Biochemist: The target is a bacterial NADH dehydrogenase, with this sequence: MFKGKNVAVIGGGNSGVEAAIDLAGLANQVTLLQASDKLTADEILQSRVYSKKNITVITNAKTTEIIGDDTVQGLTYLDCLQNEQKKLDVDGIFIQIGLLPNTEWLKGTLDLNTFGEIIVDKYGATNIPGVFAAGDCTDSPYKQIIISMGAGANAALSAFDYLIRN

The starting design is a 65-residue minibinder: PPPVLIIFSFRRGRSSVLLLIFLERENEDTFKVIIIEREGGRVRTRRRTVKTPLDFVRQVLFPFL

Folding the sequences together gives this model.
């Protein structure tokens, strides 16, 4: 439950801005991080997000790391204007990424193939420990629901096993 | 340990569904699952508490089949 919690949303397109607006009704504070200098969402959505008193928008911020031991404690991002790493302390992180072709914010974080698809192994593991992926956003050779659900089950079981062991 | 993130996308009918699934240990017996579902222009946040990997599959994945 996010009531009384501080949360971050990564990605300032339509989906990210909509998520930030929805979360503002539940969370104490929402921080919306956008890698570029402007939100790419529709003007009406931008007007709504900027009107919310508990939403802070940070542009030119490329998320670099998620911080936490047993629970999320925060993230780091590169301030692209100052070329400095900065930290944001939050209780939860929500990633609104536009996959295919909207994986730009993941460049330099997740290994992607030349089509912008997330590279995964048989277990759904990415190059980042604790981050798994499955389905149409990955380098799966076939983008079909049955295949995606099977890969999804593998990734989920692998994620659960990872969490139990670590 | 760091929180676990699953990035999961698939097609449902004509729509693409993107799930961002946040998995973390709640206590010795349970795990908290936060699901951010994007379909079309809509975003929903859902929460589940699960005890086993099977519960996770049944409660999180099966509803999309």
């Amino acid at each position: 439950m996010f009531k009384g919690k501080n949360v971050a949303v990564i990605g300032g397109g339509n989906s990210g801005v909509e998520a930030a607006i929805d979360l503002a009704g539940l969370a104490n504070q929402v921080t919306l991080l956008q890698a570029s200098d402007k939100l790419t969402a529709d003007e009406i959505l931008q007007s709504r997000v900027y009107s919310k008193k508990n939403i802070t928008v940070i542009t030119n911020a490329k998320t670099t790391e998620i911080i936490g031991d047993d629970t999320v404690q925060g993230l780091t991002y590169l301030d692209c204007l100052q070329n400095e790493q900065k930290k944001l302390d939050v209780d939860g992180i929500f990633i609104q990424i536009g996959l295919l072709p909207n994986t730009e914010w993941l460049k330099g974080t997740l290994d992607l193939n030349t089509f912008g698809e997330i590279i995964v192994d048989k277990y759904g593991a990415t190059n980042i420990p604790g981050v798994f992926a499955a389905g149409d956003c990955t380098d799966s050779p076939y983008k079909q629901i049955i295949i995606s659900m099977g890969a999804g089950a593998n990734a989920a079981l692998s994620a659960f096993d990872y969490l139990i062991r670590n | 340990p760091p929180p676990v993130l699953i990035i999961f996308s698939f097609r449902r009918g004509r729509s693409s569904v993107l799930l961002l699934i946040f998995l973390e240990r709640e206590n010795e017996d349970t795990f908290k699952v936060i699901i951010i579902e994007r379909e079309g222009g809509r975003v929903r946040t859902r929460r589940r508490t699960v005890k086993t990997p099977l519960d996770f599959v049944r409660q999180v994945l099966f509803p999309f089949l």

Where does it sit?

Structural biologist: Every structure and binding outcome here is a computed prediction, and none comes from an experiment. The binder's first strand pairs with the target backbone from Gly130 to Asp136. Its side chains, along with others from the binder's sheet and helix, cover a largely hydrophobic helical face of the target, from Ile145 to Leu163.

Biochemist: What does Leu5Glu do in that first strand?

Structural biologist: Predicted affinity stays about the same. Leucine rests against target Val131. Glutamate loses that contact but keeps the backbone hydrogen bonds to target Gly130 and Phe132, which may be what matters here. The starting design remains the parent sequence, on which each mutant is built and against which it is judged.

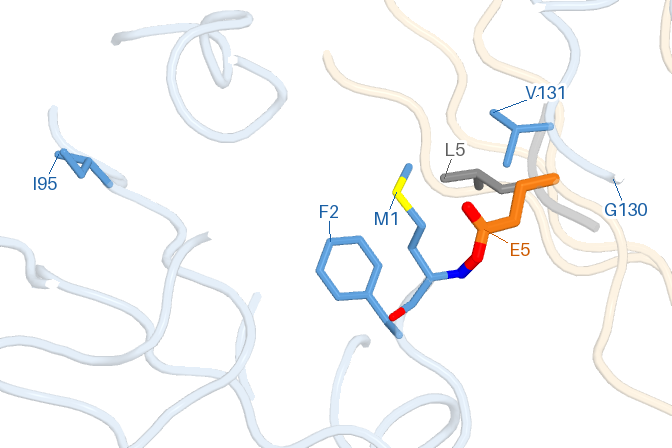
Leu5Glu near target Gly130 and Val131, with the old side chain gray, the new one orange and target residues blue. Throughout, dashed lines are the polar contacts of just the one model drawn; some don't hold up in repeat predictions, and the text doesn't count them.

Biochemist: And Gly41Asp with Val43Ile?

Structural biologist: There is little change in predicted affinity. In the parent sequence, loop residue Gly41 grazes target Glu18, and Val43, in the fourth strand, meets target Ser15. The binder shifts, and neither new residue finds a lasting partner.

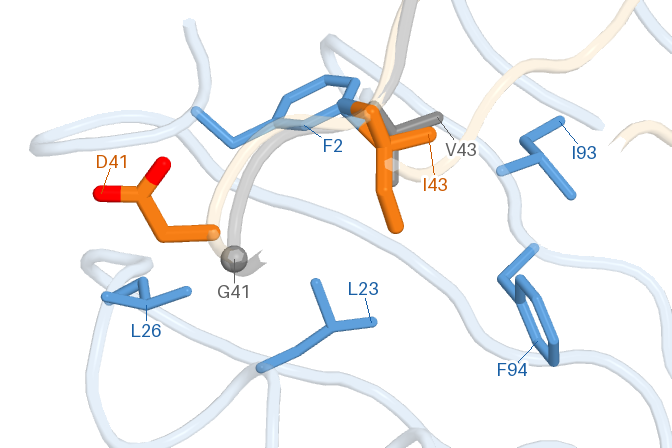
Gly41Asp and Val43Ile, with target Phe2, Ile93 and Phe94.

Biochemist: What about Ser9Gly, in the first strand?

Structural biologist: Predicted affinity holds level. Serine's packing on target Cys137 and its extra hydrogen bonds to the target backbone disappear, but glycine still pairs with target Ala134 and Asp136. A new backbone hydrogen bond from binder Arg11 to target Asp136 may compensate.

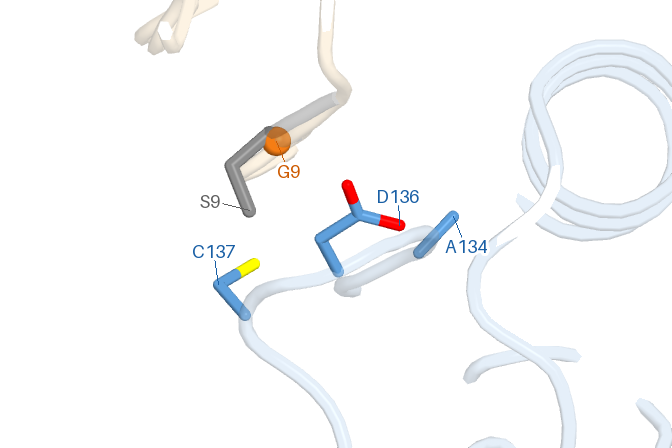
Ser9Gly beside target Ala134, Asp136 and Cys137.

Biochemist: How does Pro2Leu fare, near the amino terminus?

Structural biologist: It leaves predicted affinity essentially unchanged. Proline only brushes target Leu163, and in the shifted pose leucine has no consistent contact, so its hydrophobic side chain seems to go unused.

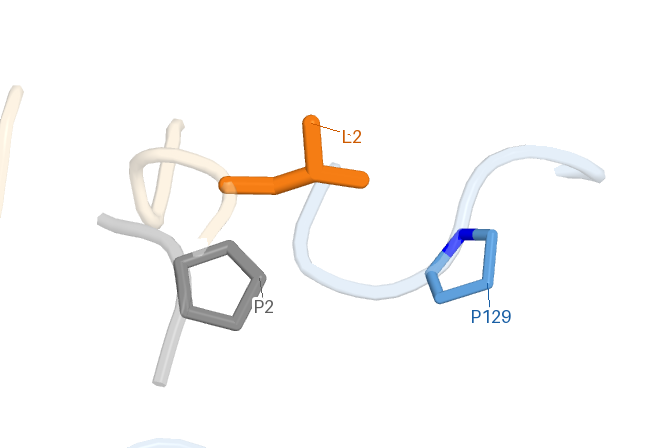
Pro2Leu with target Pro129.

Biochemist: And reversing a charge in the second strand, with Arg25Asp?

Structural biologist: Predicted affinity hardly moves. Arginine skims target Leu163 and Ile164, whereas aspartate lies against Leu163. The binder also shifts, and its Ile7 and Leu18 lose contact with target Ile97.

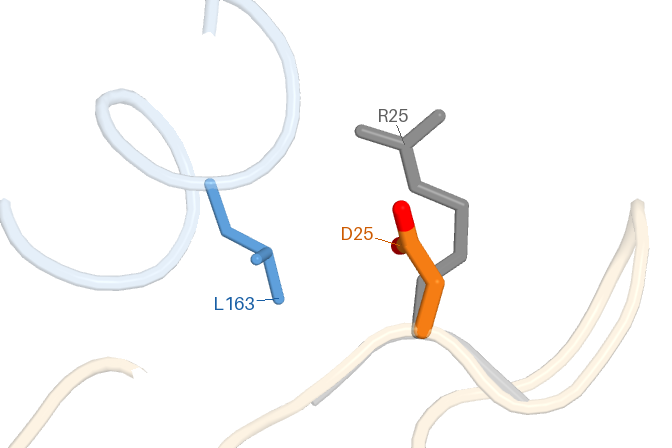
Arg25Asp beside target Leu163.

Biochemist: What follows from Pro1Asp with Arg47Asn?

Structural biologist: No appreciable change in predicted affinity. The binder's first residue has only a glancing contact with target Asn166 either way. In the fourth strand, Arg47 has no stable partner, and asparagine just reaches target Asp22. Both positions look peripheral in this pose.

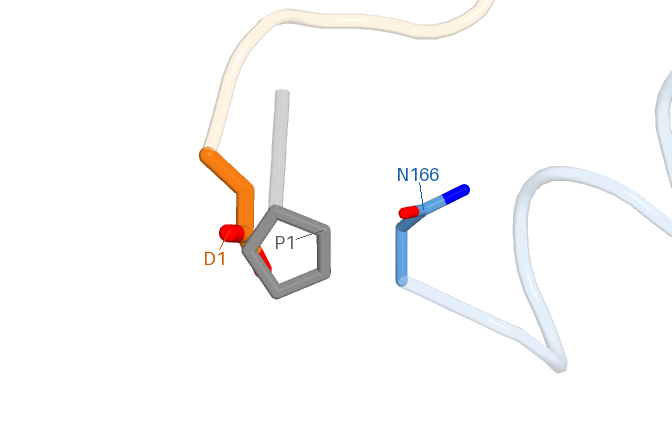
Pro1Asp beside target Asn166.

Biochemist: How about Val4Lys with Glu24Arg?

Structural biologist: Predicted affinity decreases. Val4, in the first strand, nestles among target Phe132, Ala159, Tyr162 and Leu163. Lysine loses the first two and picks up target Gly130. Binder position 24, in the second strand, only grazes target Leu163 before and after. A long, charged side chain probably suits that hydrophobic patch poorly, though this mutant cannot separate the two substitutions.

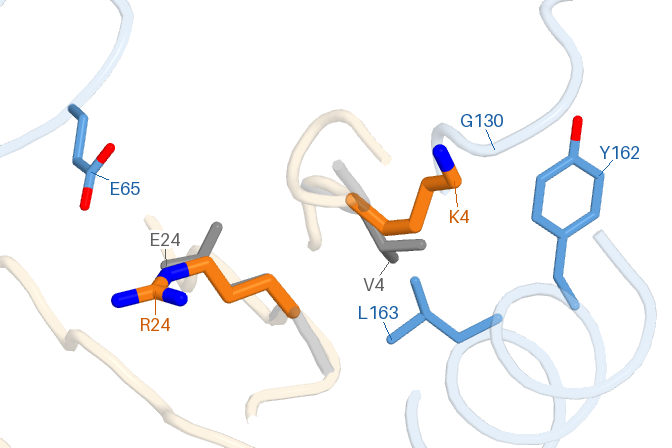
Val4Lys and Glu24Arg, with target Gly130, Tyr162 and Leu163.

Biochemist: What does Phe10Trp do, farther along the first strand?

Structural biologist: The mutant roughly matches the parent sequence in predicted affinity. Although the pose shifts, either ring lies on target Ile145 and Met149, so the larger one appears to fit without adding much.

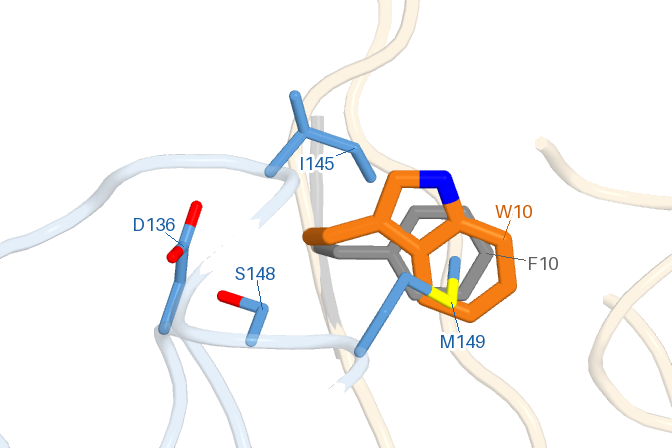
Phe10Trp with target Ile145, Ser148 and Met149.

Biochemist: And Pro3Glu with Phe64Ala?

Structural biologist: Predicted affinity is much the same, so the parent sequence is still the starting design. Loop residue Pro3 has no regular contact, and glutamate just reaches target Gly130 as the binder shifts. In the binder's helix, alanine gives up only a faint contact with target Met149.

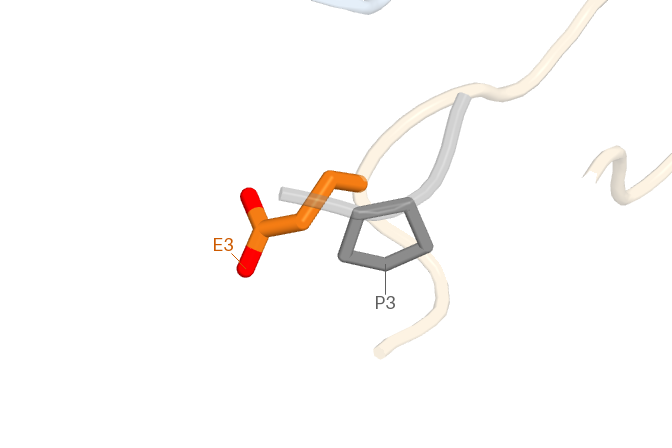
Pro3Glu, with no target residue close enough to draw.

Biochemist: What happens with Val4Ala?

Structural biologist: Predicted affinity increases, and this mutant becomes the parent sequence. Alanine keeps valine's contacts with target Ala159, Tyr162 and Leu163, lets go of Phe132, and the binder repositions. My inference is that a small nonpolar side chain lets the strand settle more comfortably against the target helix.

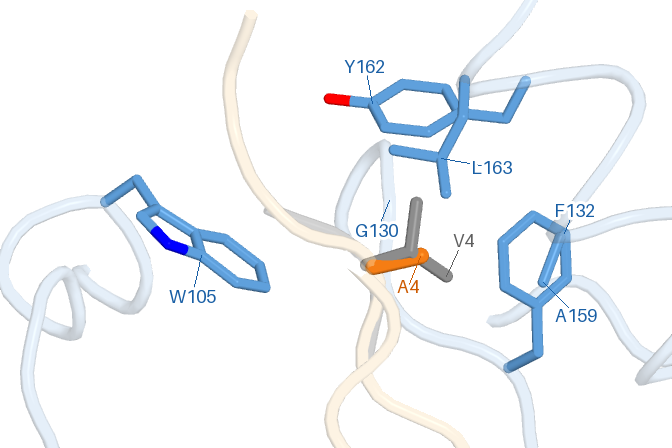
Val4Ala among target Phe132, Ala159, Tyr162 and Leu163.

Biochemist: On that background, what does Phe64Val do?

Structural biologist: It makes little difference to predicted affinity. Binder Phe64 now rests on target Met149, and valine does too, so a ring seems unnecessary. The pose shifts, binder Phe10 loses that methionine, and the parent sequence's salt bridge from Arg38 to target Asp22 breaks, without evident cost.

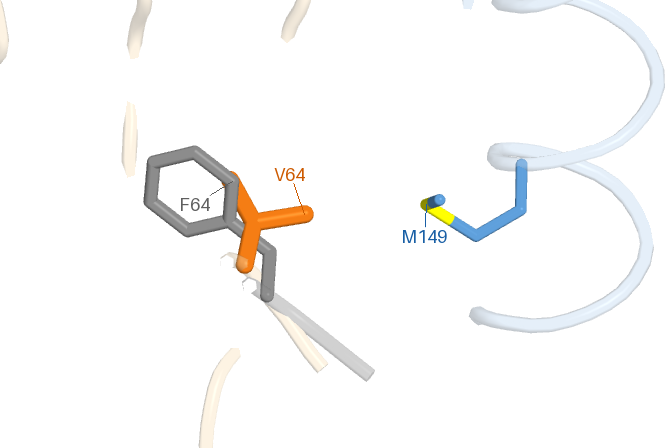
Phe64Val beside target Met149.

Biochemist: And Leu23Tyr with Arg25Glu, both in the second strand?

Structural biologist: Together they decrease predicted affinity. Tyrosine meets target Ala159, Phe160 and Leu163, as leucine does, though the binder moves. Glutamate keeps a marginal contact with target Leu163 and loses the one with Ile164. Aspartate is tolerated at position 25 in the starting design, so I suspect tyrosine's bulk and hydroxyl on this nonpolar surface, but neither substitution is tested alone.

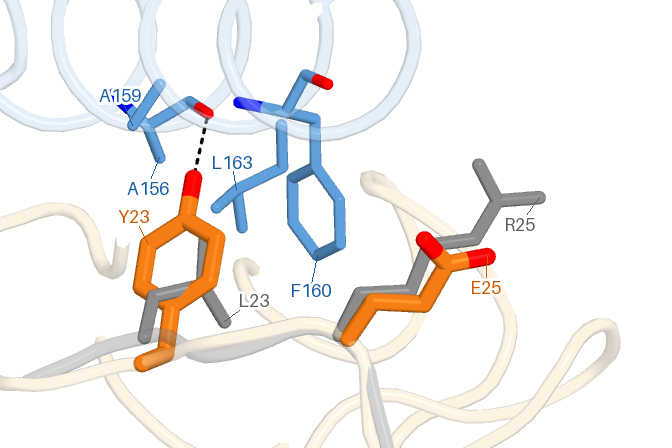
Leu23Tyr and Arg25Glu, with target Ala159, Phe160 and Leu163.

Biochemist: What about Ala4Ile?

Structural biologist: Predicted affinity decreases. Isoleucine touches the same target residues, Ala159, Tyr162 and Leu163, but the binder shifts, separating its Pro3 from target Trp105 and its Arg38 from target Asp22. Taken with valine and lysine, this suggests that room is limited and extra hydrophobic bulk is unhelpful.

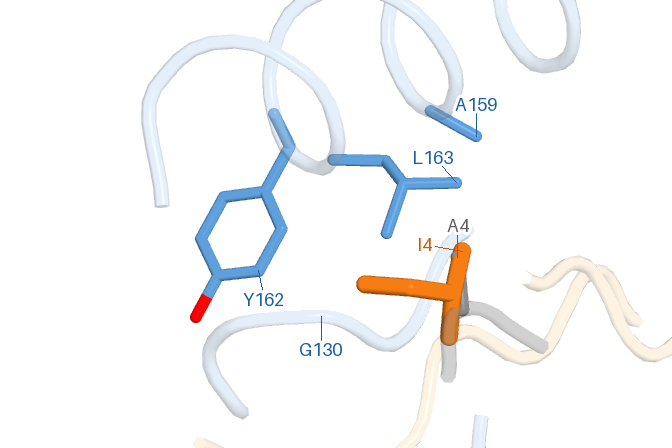
Ala4Ile among target Ala159, Tyr162 and Leu163.

Biochemist: And Leu5Ala, next door?

Structural biologist: Predicted affinity is about level. Alanine trades target Val131 for Trp105 and preserves the backbone bonds to target Gly130 and Phe132. As with glutamate, strand pairing seems to matter more than the side chain.

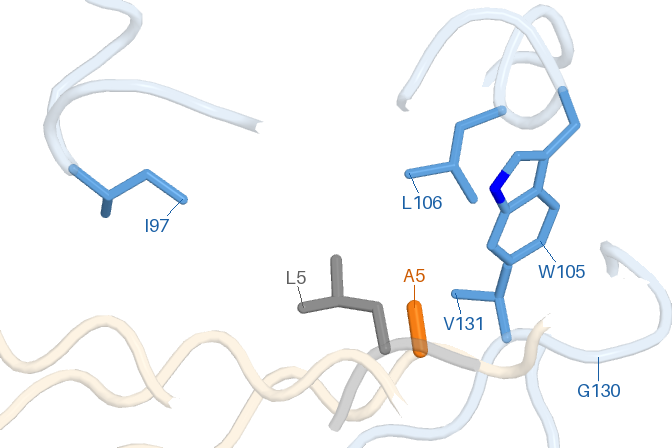
Leu5Ala with target Trp105, Gly130 and Val131.

Biochemist: How does Pro3Lys with Thr45Val fare?

Structural biologist: The pair increases predicted affinity, and both join Ala4 in the parent sequence. Lysine lies against target Trp105, as proline does. In the fourth strand, Thr45 has no lasting contact, whereas valine meets target Ile66 and Gly68 and forms a backbone hydrogen bond with target Asp70. Binder Pro2, Leu20 and Ile36 also gain contacts with target Asn166, Leu100 and Ile66, respectively. Valine favors strands and nonpolar neighbors, which might help this edge dock, but the gain can only be assigned to the pair.

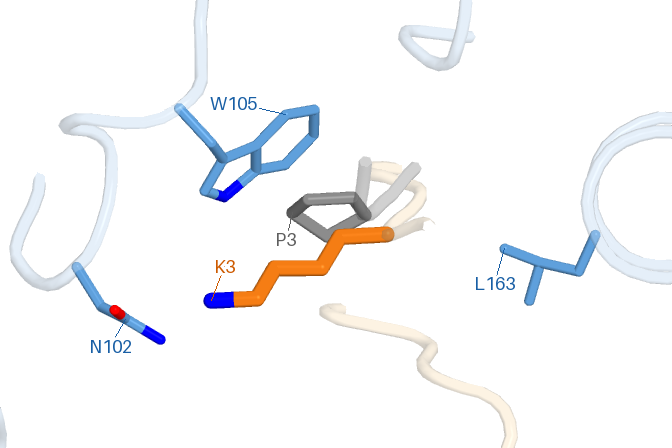
Pro3Lys with target Asn102, Trp105 and Leu163.

Biochemist: What does Glu26Ile do, in the second strand?

Structural biologist: It brings a large increase in predicted affinity and is carried into the parent sequence. Yet neither residue touches the target consistently. Elsewhere, binder Arg47 swaps a hydrogen bond to the backbone of target Gly68 for a salt bridge with target Asp69, while binder Val45 loses target Ile66 and Asp70. These contacts don't explain so large a gain. Isoleucine might stabilize the binder's own sheet, but that is conjecture.

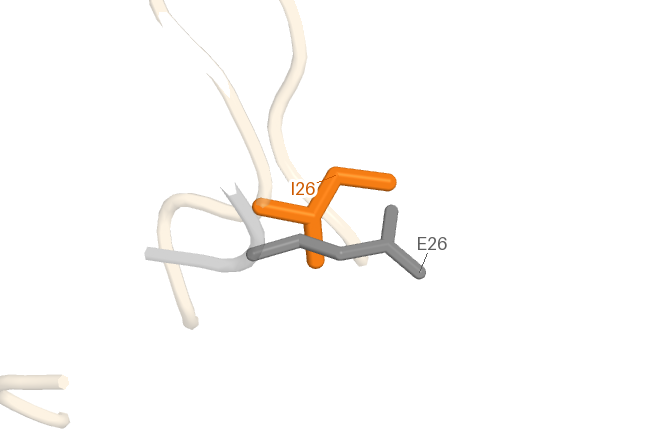
Glu26Ile, with no target residue near enough to show.

Biochemist: And Ile7Ser, in the first strand?

Structural biologist: Predicted affinity decreases sharply. Serine retains the backbone bonds to target Phe132 and Ala134 but loses isoleucine's packing against target Ile118 and Ala133. Binder Leu20, Arg42 and Arg47 also lose interactions with target Pro101, Phe94 and Asp69, respectively. Isoleucine probably provides a hydrophobic anchor that a small polar residue cannot replace.

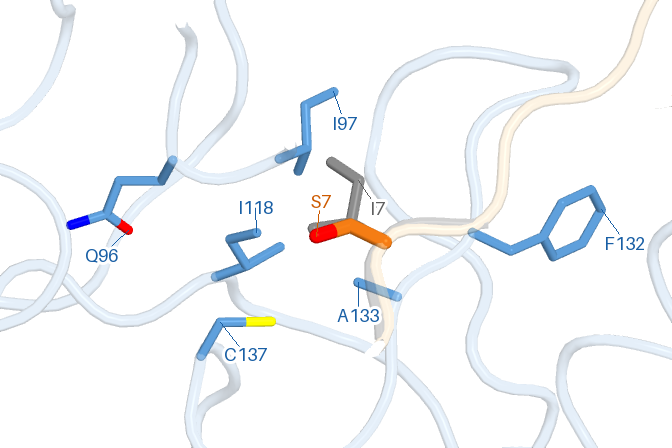
Ile7Ser with target Ile118, Phe132 and Ala133.

Biochemist: What about Gly41Asp on its own?

Structural biologist: Here predicted affinity decreases, so glycine stays. In this parent sequence, Gly41 makes a backbone hydrogen bond with target Ile95. Aspartate loses it and leans on target Phe94, while binder Leu20, Phe22 and Ile36 part from target Pro101, Trp105 and Asn102, respectively. Glycine's flexibility may permit that bond. The starting design lacks the bond, which could explain why the same substitution is tolerated there alongside Val43Ile.

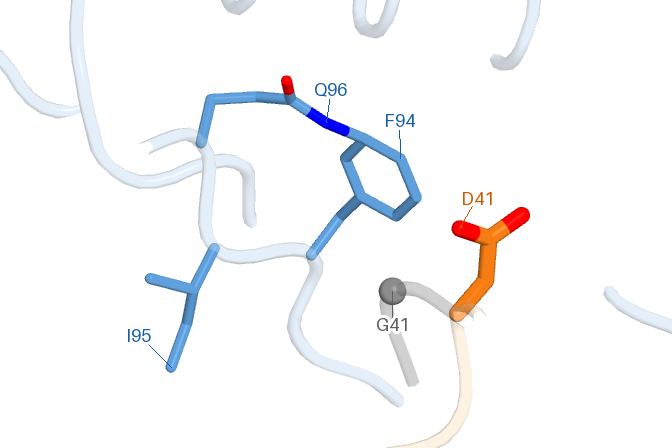
Gly41Asp beside target Phe94, Ile95 and Gln96.

Biochemist: Which design comes out best overall?

Structural biologist: The one carrying Pro3Lys, Val4Ala, Glu26Ile and Thr45Val. Its predicted affinity is far above that of the starting design, and its interface is modelled with confidence. Its sequence is: PPKALIIFSFRRGRSSVLLLIFLERINEDTFKVIIIEREGGRVRVRRRTVKTPLDFVRQVLFPFL

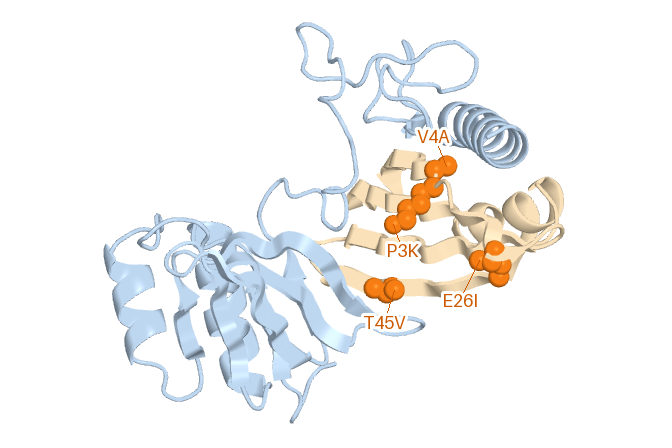
The whole final complex, with the target pale blue, the binder pale orange and side chains that differ from the start as orange spheres.

Biochemist: So what does this target want from a binder?

Structural biologist: The predictions favor a first strand that pairs with target Gly130, Phe132, Ala134 and Asp136 and carries nonpolar side chains sized to their sites. Binder position 4 does best with a small alanine against the target helix, while position 7 favors a substantial hydrophobic residue, isoleucine, against target Ile118 and Ala133. Binder positions 5, 9, 10 and 64 tolerate the substitutions tried.

Binder Ile6, Phe8, Phe10, Leu23, Phe31 and Phe56 cover the target's helical face, including Met149, Ala156 and Phe160, although most of these are never varied. Along another edge, binder Gly41 and Val43 bond to the backbone of target Ile95 and Ile93, and binder Arg47 pairs its charge with target Asp69. The predictions also favor Lys3 and Val45 together in the binder, and strongly favor its Ile26 despite the lack of a direct contact.

The things they argue against in the binder are bulk at position 4, a small polar residue at 7, and aspartate at 41 once that loop engages the target. Lysine at 4 and tyrosine at 23 also look unfavorable, though each appears only alongside a second substitution.